A methionine on the face of a helix marks this site on the type VII secretion system protein EssD-like domain-containing protein from Bacillota. Neighbouring leucines extend it into a hydrophobic patch bordered by charged side chains.

Target sequence: MLKGFFLCLMVLLAGCQNAAPQPGTDPGAQDIPAYFGSPYVEVNEGIPAFSDVDLSTTAYKEFEGLDKFGRPVQAFAVLGPELLPDDDRQDISMIYPPGWDQKSYDFIEGGKLYNRCHLLAWSLTGENANPQNLITGTRYMNTEGMLPFEMEVLDYIRQTGNHVLYRVTPEYTGDNLLADGVQMEAWSVEDDGRGIKFNVYCYNVQPGVVIDYADGASHAADQTEEEEQYYTEVLDFILNTRSMKFHTMDCPRAADISAQNRDYFRGTRQELLDMGYTPAQECN

Starting minibinder, 64 residues: MSKYEVEIFEQLDDSNEVVVFIRDEDGNASYQIYRVVDGKAYPDEENDDPEIEELVQKAVEKYR

Modelled complex:
Amino acid sequence: MLKGFFLCLMVLLAGCQNAAPQPGTDPGAQDIPAYFGSPYVEVNEGIPAFSDVDLSTTAYKEFEGLDKFGRPVQAFAVLGPELLPDDDRQDISMIYPPGWDQKSYDFIEGGKLYNRCHLLAWSLTGENANPQNLITGTRYMNTEGMLPFEMEVLDYIRQTGNHVLYRVTPEYTGDNLLADGVQMEAWSVEDDGRGIKFNVYCYNVQPGVVIDYADGASHAADQTEEEEQYYTEVLDFILNTRSMKFHTMDCPRAADISAQNRDYFRGTRQELLDMGYTPAQECN
Amino acid sequence: MSKYEVEIFEQLDDSNEVVVFIRDEDGNASYQIYRVVDGKAYPDEENDDPEIEELVQKAVEKYR
Repeated sequence: MLKGFFLCLMVLLAGCQNAAPQPGTDPGAQDIPAYFGSPYVEVNEGIPAFSDVDLSTTAYKEFEGLDKFGRPVQAFAVLGPELLPDDDRQDISMIYPPGWDQKSYDFIEGGKLYNRCHLLAWSLTGENANPQNLITGTRYMNTEGMLPFEMEVLDYIRQTGNHVLYRVTPEYTGDNLLADGVQMEAWSVEDDGRGIKFNVYCYNVQPGVVIDYADGASHAADQTEEEEQYYTEVLDFILNTRSMKFHTMDCPRAADISAQNRDYFRGTRQELLDMGYTPAQECN
Repeated sequence: MSKYEVEIFEQLDDSNEVVVFIRDEDGNASYQIYRVVDGKAYPDEENDDPEIEELVQKAVEKYR
């Protein structure tokens, strides 16, 4: 309806006044509920805040860059078939977004807590090893929050050849190195939002993990004090480098490790888990 | 003709996991995460249709 269209334009015009992160008293002053089990929530009833000047079918990408803490501020694109990559993705392991205190948990699919999360996905834009486009995000935010929306946009572009206004904004509290979450906004241009229209906030959380957003440190949510000491005490271990198992020094099965696969390690069980080792069942 | 079109969307971070985009013959799109170990692709949940697994394996072998 025409009234709904004008409301969208009014919201889009107001969105053009988005400020740089304000001094640490009111970052992300949107009414976002605390995480309650959904990987995302709608913002502004799903209506994005693009302005008339953003309406374009000329494909391009724009980054607001890094703030004084090195944190990515915002990425914007007019997405279209022109931006879709036609070459192989490059390695991004050399990029360390703010708060990259990576840790492994055996209850996380894939094991690792953090992913280098693209603001503008590689499959939408060809952007890859760009520090202005990468944040420290949980695997949960990446795969359960952001990915469904990224795929919906890719599918639309491939089926129609049309263009999508697309903006991704990390939300920070104060000087925290990790974002609390990301806001994702999209609007299909040629059909006036009929094909793609969303405004969502994806939580930067991992079920079962407590995260310190100041620096990215973490621990399991149900860990007891005794379990914390178990994973953090420094001991000597015998490693099986083929099976990727670790044994205590008095393990009855350590003699079964062939010499070529045996190694020794002094450190914590958490360090061994982060290296990809798992405890031998008979001695840990 | 295959009932599916299959494509690697992207690698998750620097891991051995890849997101696979799947489109059926009616145009419905979906995705699934696969772990690649020694060149073999393993889904996070098994598919009922073995044609999907064959197409994903071929896509992974072309993806670098």

In the starting complex, binder F9, V19, F21 and Y31 cover the patch formed by target L147, M151 and L154. Around it, binder acids pair with target R116, R139 and R158, and binder R23 pairs with target D155. All structures and binding outcomes here are computed predictions rather than experimental observations. Every mutation is in the binder, and each mutant is compared with the current lead from which it is made.

## Mutant 1

F21->Y + D44->E increases predicted affinity. On the second strand, Y21 keeps the ring against target M151 and adds a hydrogen bond to target D155. Loop residue 44, previously without a stable partner, now reaches target R139 for a salt bridge, despite approaching the like-charged target E109. Either mutation could be responsible, and both are carried forward.

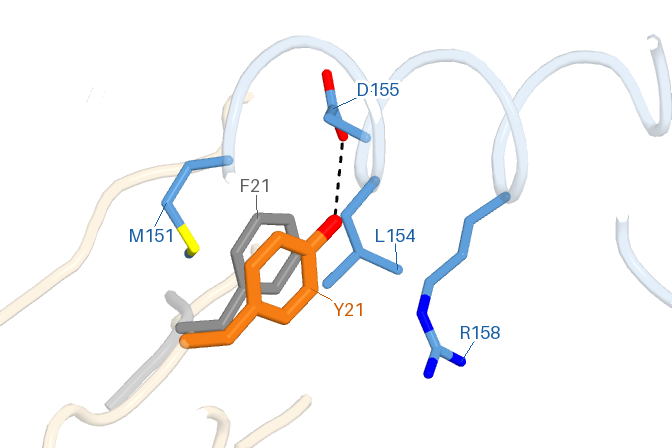
F21->Y near target M151, L154, D155 and R158, with the old side chain gray, the new one orange and target residues blue. Dashes in these pictures mark polar contacts in a single prediction; only those that persist from model to model count as bonds in the text.

## Mutant 2

The predicted effect of L12->A is negative. On the first strand, L12 only grazes the target, yet alanine gives up its light contacts with target R139, N142 and T143. The leucine may usefully fill space, although such faint contacts explain little.

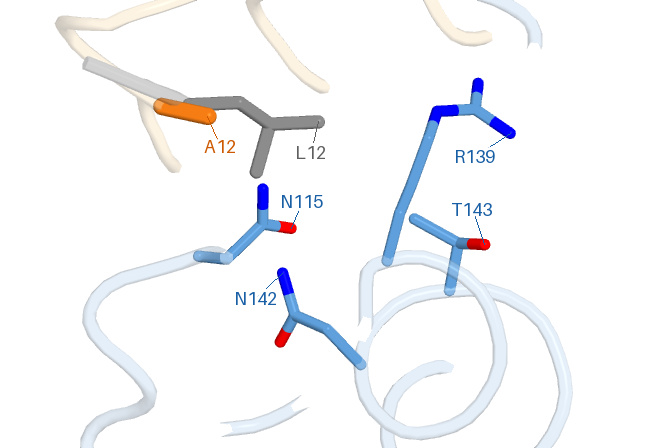
L12->A beside target N115, R139, N142 and T143.

## Mutant 3

With Q11->W, predicted affinity increases. This first-strand position exchanges a backbone hydrogen bond to target R89 for packing against that residue, plausibly because a broad indole ring suits an arginine. Binder L12 also settles against target N115. The mutant becomes the current lead.

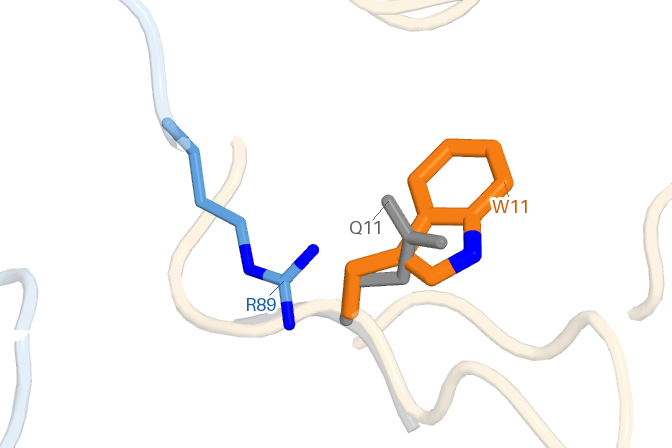
Q11->W beside target R89.

## Mutant 4

I33->Y decreases predicted affinity. Both side chains rest on target T143 from the third strand, but binder Y21, A29 and Y31 lose contact with target L154, D155 and P148, respectively. The larger ring may disturb how the sheet sits.

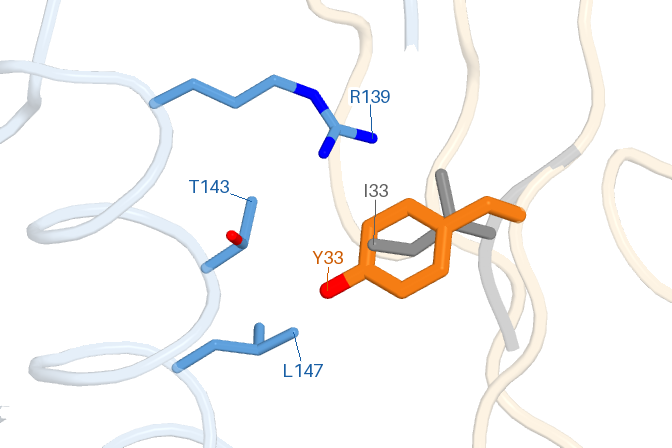
I33->Y with target R139, T143 and L147.

## Mutant 5

E17->M + Y21->Q has a strongly negative predicted effect. On the second strand, M17 still touches target G110 but cannot keep the salt bridge to target R139. Q21 stays on target M151 and hydrogen-bonds to target R158, while leaving target L154 and D155. The lost charge and lost ring may both contribute.

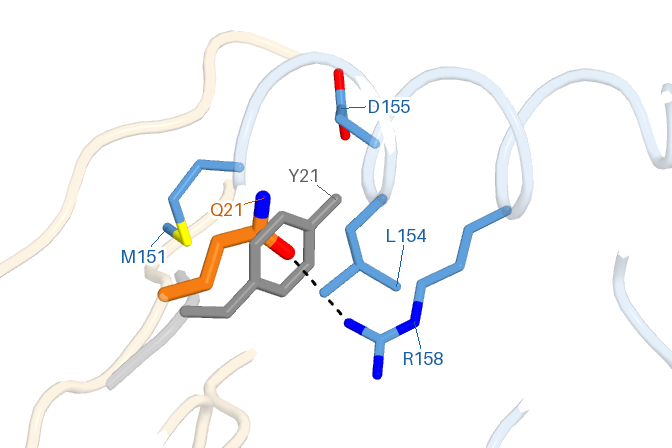
Y21->Q among target M151, L154, D155 and R158.

## Mutant 6

R35->Q leaves predicted affinity essentially unchanged. The third-strand arginine has no persistent target partner, and glutamine merely brushes target G110, which suggests a peripheral position. The current lead keeps R35.

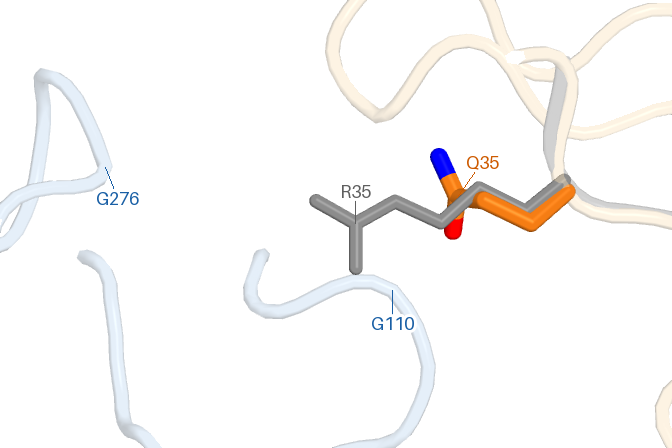
R35->Q with target G110 and G276.

## Mutant 7

Predicted affinity decreases with D14->E + S15->G. In this binder loop, E14 preserves the salt bridge to target R116 but loses the hydrogen bond to target Q102. Glycine removes the serine's packing against target G110 and K112 and may loosen the loop. Conserving charge appears insufficient here.

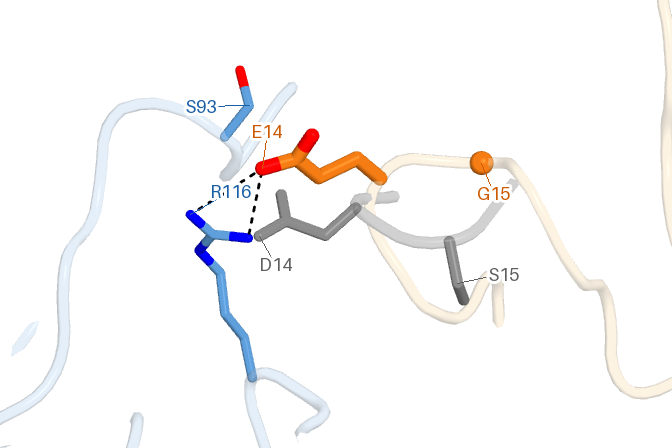
D14->E + S15->G near target S93 and R116, with the old binder superimposed on the new pose.

## Mutant 8

For I33->D, the predicted effect is strongly negative. Aspartate gains a salt bridge to target R139 but gives up packing on target T143, and the same neighbouring contacts disappear as with tyrosine. Together, the two substitutions suggest that this position prefers a moderately sized nonpolar side chain.

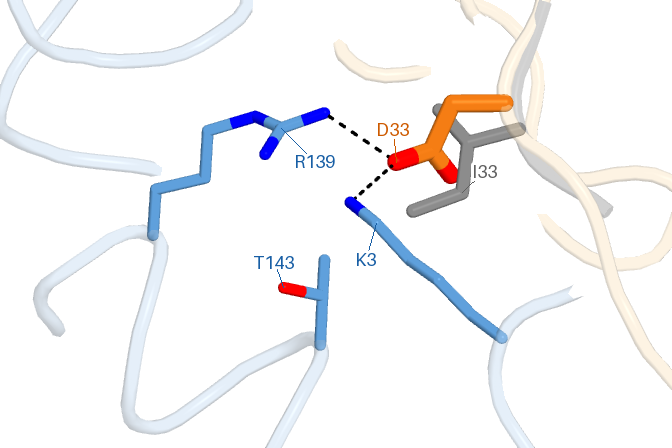
I33->D with target K3, R139 and T143.

## Mutant 9

E7->D + Y31->G increases predicted affinity. The shorter first-strand acid retains its salt bridge to target R158, while glycine on the third strand surrenders most of the packing against target L147, P148 and M151. Elsewhere, binder E5 and Y21 engage target R158, and binder I8 gains a backbone hydrogen bond to target S123. Smaller side chains may let the sheet seat better, though neither mutation can be credited alone. Both enter the current lead.

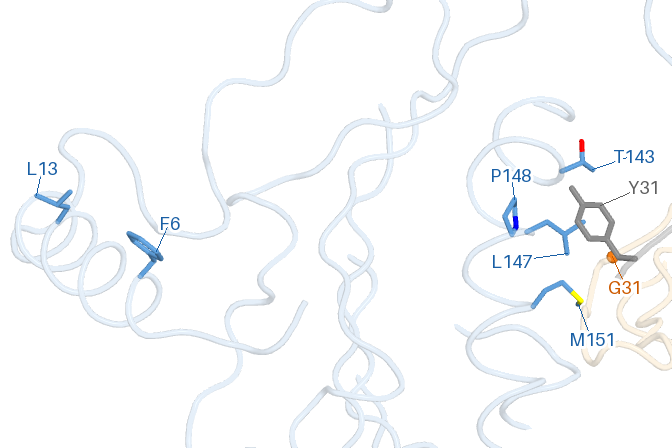
Y31->G with nearby target residues, including T143, L147, P148 and M151.

## Mutant 10

E5->T has a negative predicted effect. The first-strand glutamate forms a salt bridge with target R158 and a hydrogen bond with target Q159, and the short, neutral threonine keeps neither. The binder shifts and its I8 loses the bond to target S123, suggesting that E5 helps hold the strand in place.

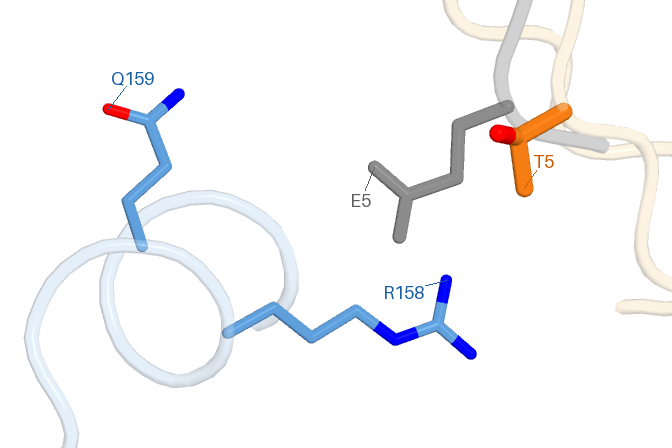
E5->T beside target R158 and Q159.

## Mutant 11

E5->D + R23->I decreases predicted affinity. D5 keeps the charge but apparently lacks the reach for target R158 and Q159. On the second strand, isoleucine forfeits the arginine's salt bridge to target D155 and its contact with target Q159. The binder moves, and the two losses cannot be separated.

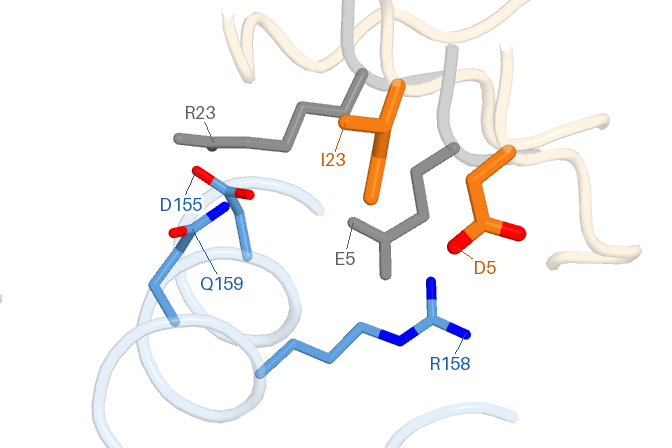
E5->D + R23->I near target D155, R158 and Q159.

## Mutant 12

A large decrease in predicted affinity follows I8->Q + Y21->H. Q8 hydrogen-bonds to the backbone of target S123 and adds packing, but H21 retains only target M151 among the tyrosine's partners. Binder F9 also loses its backbone bond to target S123, and binder E5 its salt bridge to target R158. These losses seem to outweigh the new contacts.

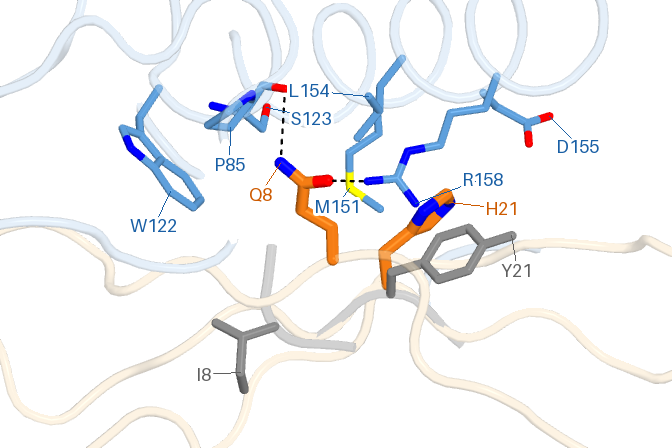
I8->Q + Y21->H near target S123, M151, L154, D155 and R158, with the old binder overlaid on the new pose.

## Mutant 13

The predicted effect of Y21->A + S30->I is negative. Alanine scarcely reaches target M151 and loses the ring's other packing and the hydrogen bond to target D155. Third-strand position 30 only skims target M151 with either side chain, so the missing tyrosine is the likelier cause, though it is not isolated.

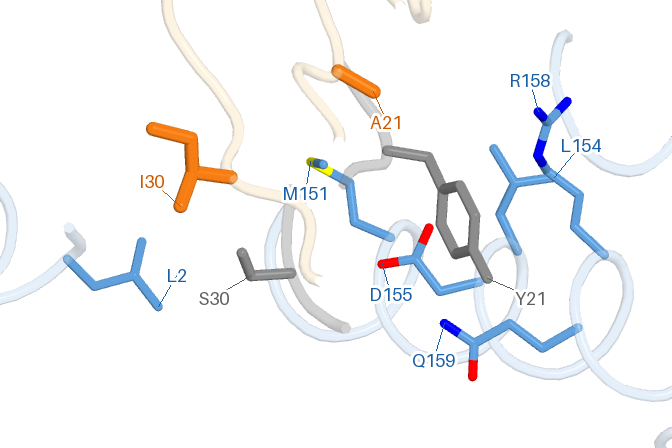
Y21->A + S30->I near target M151, L154, D155, R158 and Q159.

## Mutant 14

W11->Q + Y21->F sharply decreases predicted affinity. Both positions revert to their starting residues. Q11 recovers its backbone bond to target R89 but loses the indole's packing on target R89 and W122. F21 still touches target M151 and D155 but has no hydroxyl to bond with the latter. The binder also repositions, consistent with these aromatics jointly steadying it.

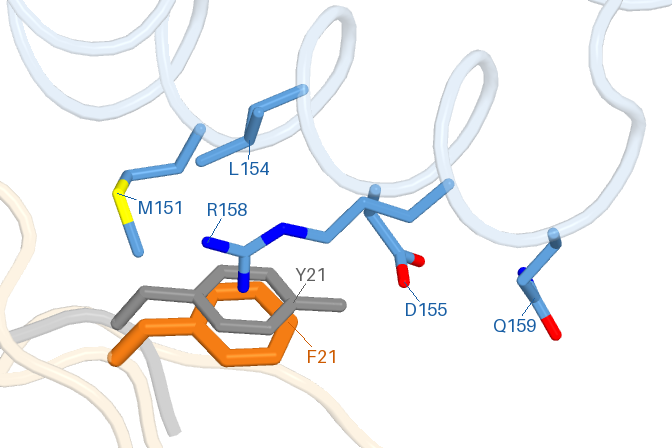
Y21->F among target M151, L154, D155, R158 and Q159.

## Mutant 15

With E17->T + R23->Q, the predicted effect is strongly negative. T17 loses the salt bridge to target R139, and Q23 replaces the salt bridge to target D155 with a hydrogen bond. The binder shifts, plausibly because both ends of its second strand lose a charged anchor.

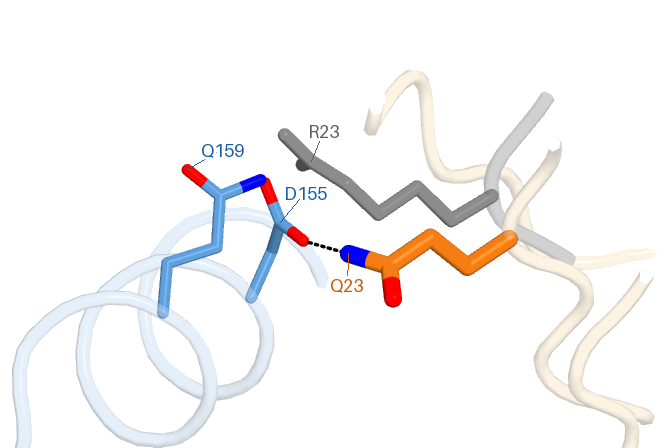
R23->Q beside target D155 and Q159.

## Mutant 16

E10->T decreases predicted affinity. Threonine removes a first-strand charge close to target E150, but also the hydrogen bond to target N142. In the altered pose, binder I8 loses its bond to target S123 and binder W11 no longer packs against target R89. The glutamate's hydrogen bond appears to be worth the nearby repulsion.

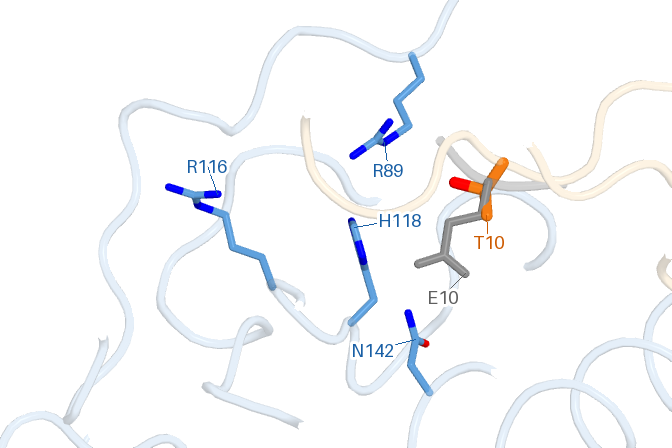
E10->T with target R89, R116, H118 and N142.

## What the predictions favor

The best design overall is mutant 9, carrying E7->D + Q11->W + F21->Y + Y31->G + D44->E. Its predicted affinity is far above that of the starting design, and its interface is modelled with confidence.

Final sequence: MSKYEVDIFEWLDDSNEVVVYIRDEDGNASGQIYRVVDGKAYPEEENDDPEIEELVQKAVEKYR

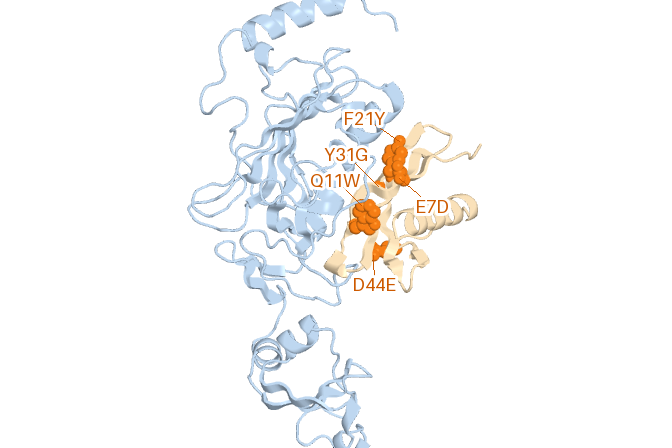
The final complex, with the target pale blue, the binder pale orange and side chains that differ from the start as orange spheres.

The predictions favor a hydrophobic centre, with binder F9, V19 and Y21 covering target L147, M151 and L154. Tyrosine suits position 21 apparently because it combines packing with a hydrogen bond to target D155. Beside this centre, they favor tryptophan at 11 against target R89 and W122, leucine over alanine at 12, isoleucine at 33 on target T143, and backbone bonds from binder 8 and 9 to target S123.

At the rim, the favored side chains have both suitable charge and suitable reach: binder E5 and D7 for target R158, D14 for target R116, E17 and E44 for target R139, R23 for target D155, and E10 for its hydrogen bond to target N142. The predictions argue against neutralizing positions 5, 10, 17 or 23, replacing Y21, or placing an aromatic or acid at 33, although several of these lessons rest on paired mutations. Bulk is not needed everywhere, since glycine at 31 is favored when it comes with aspartate at 7.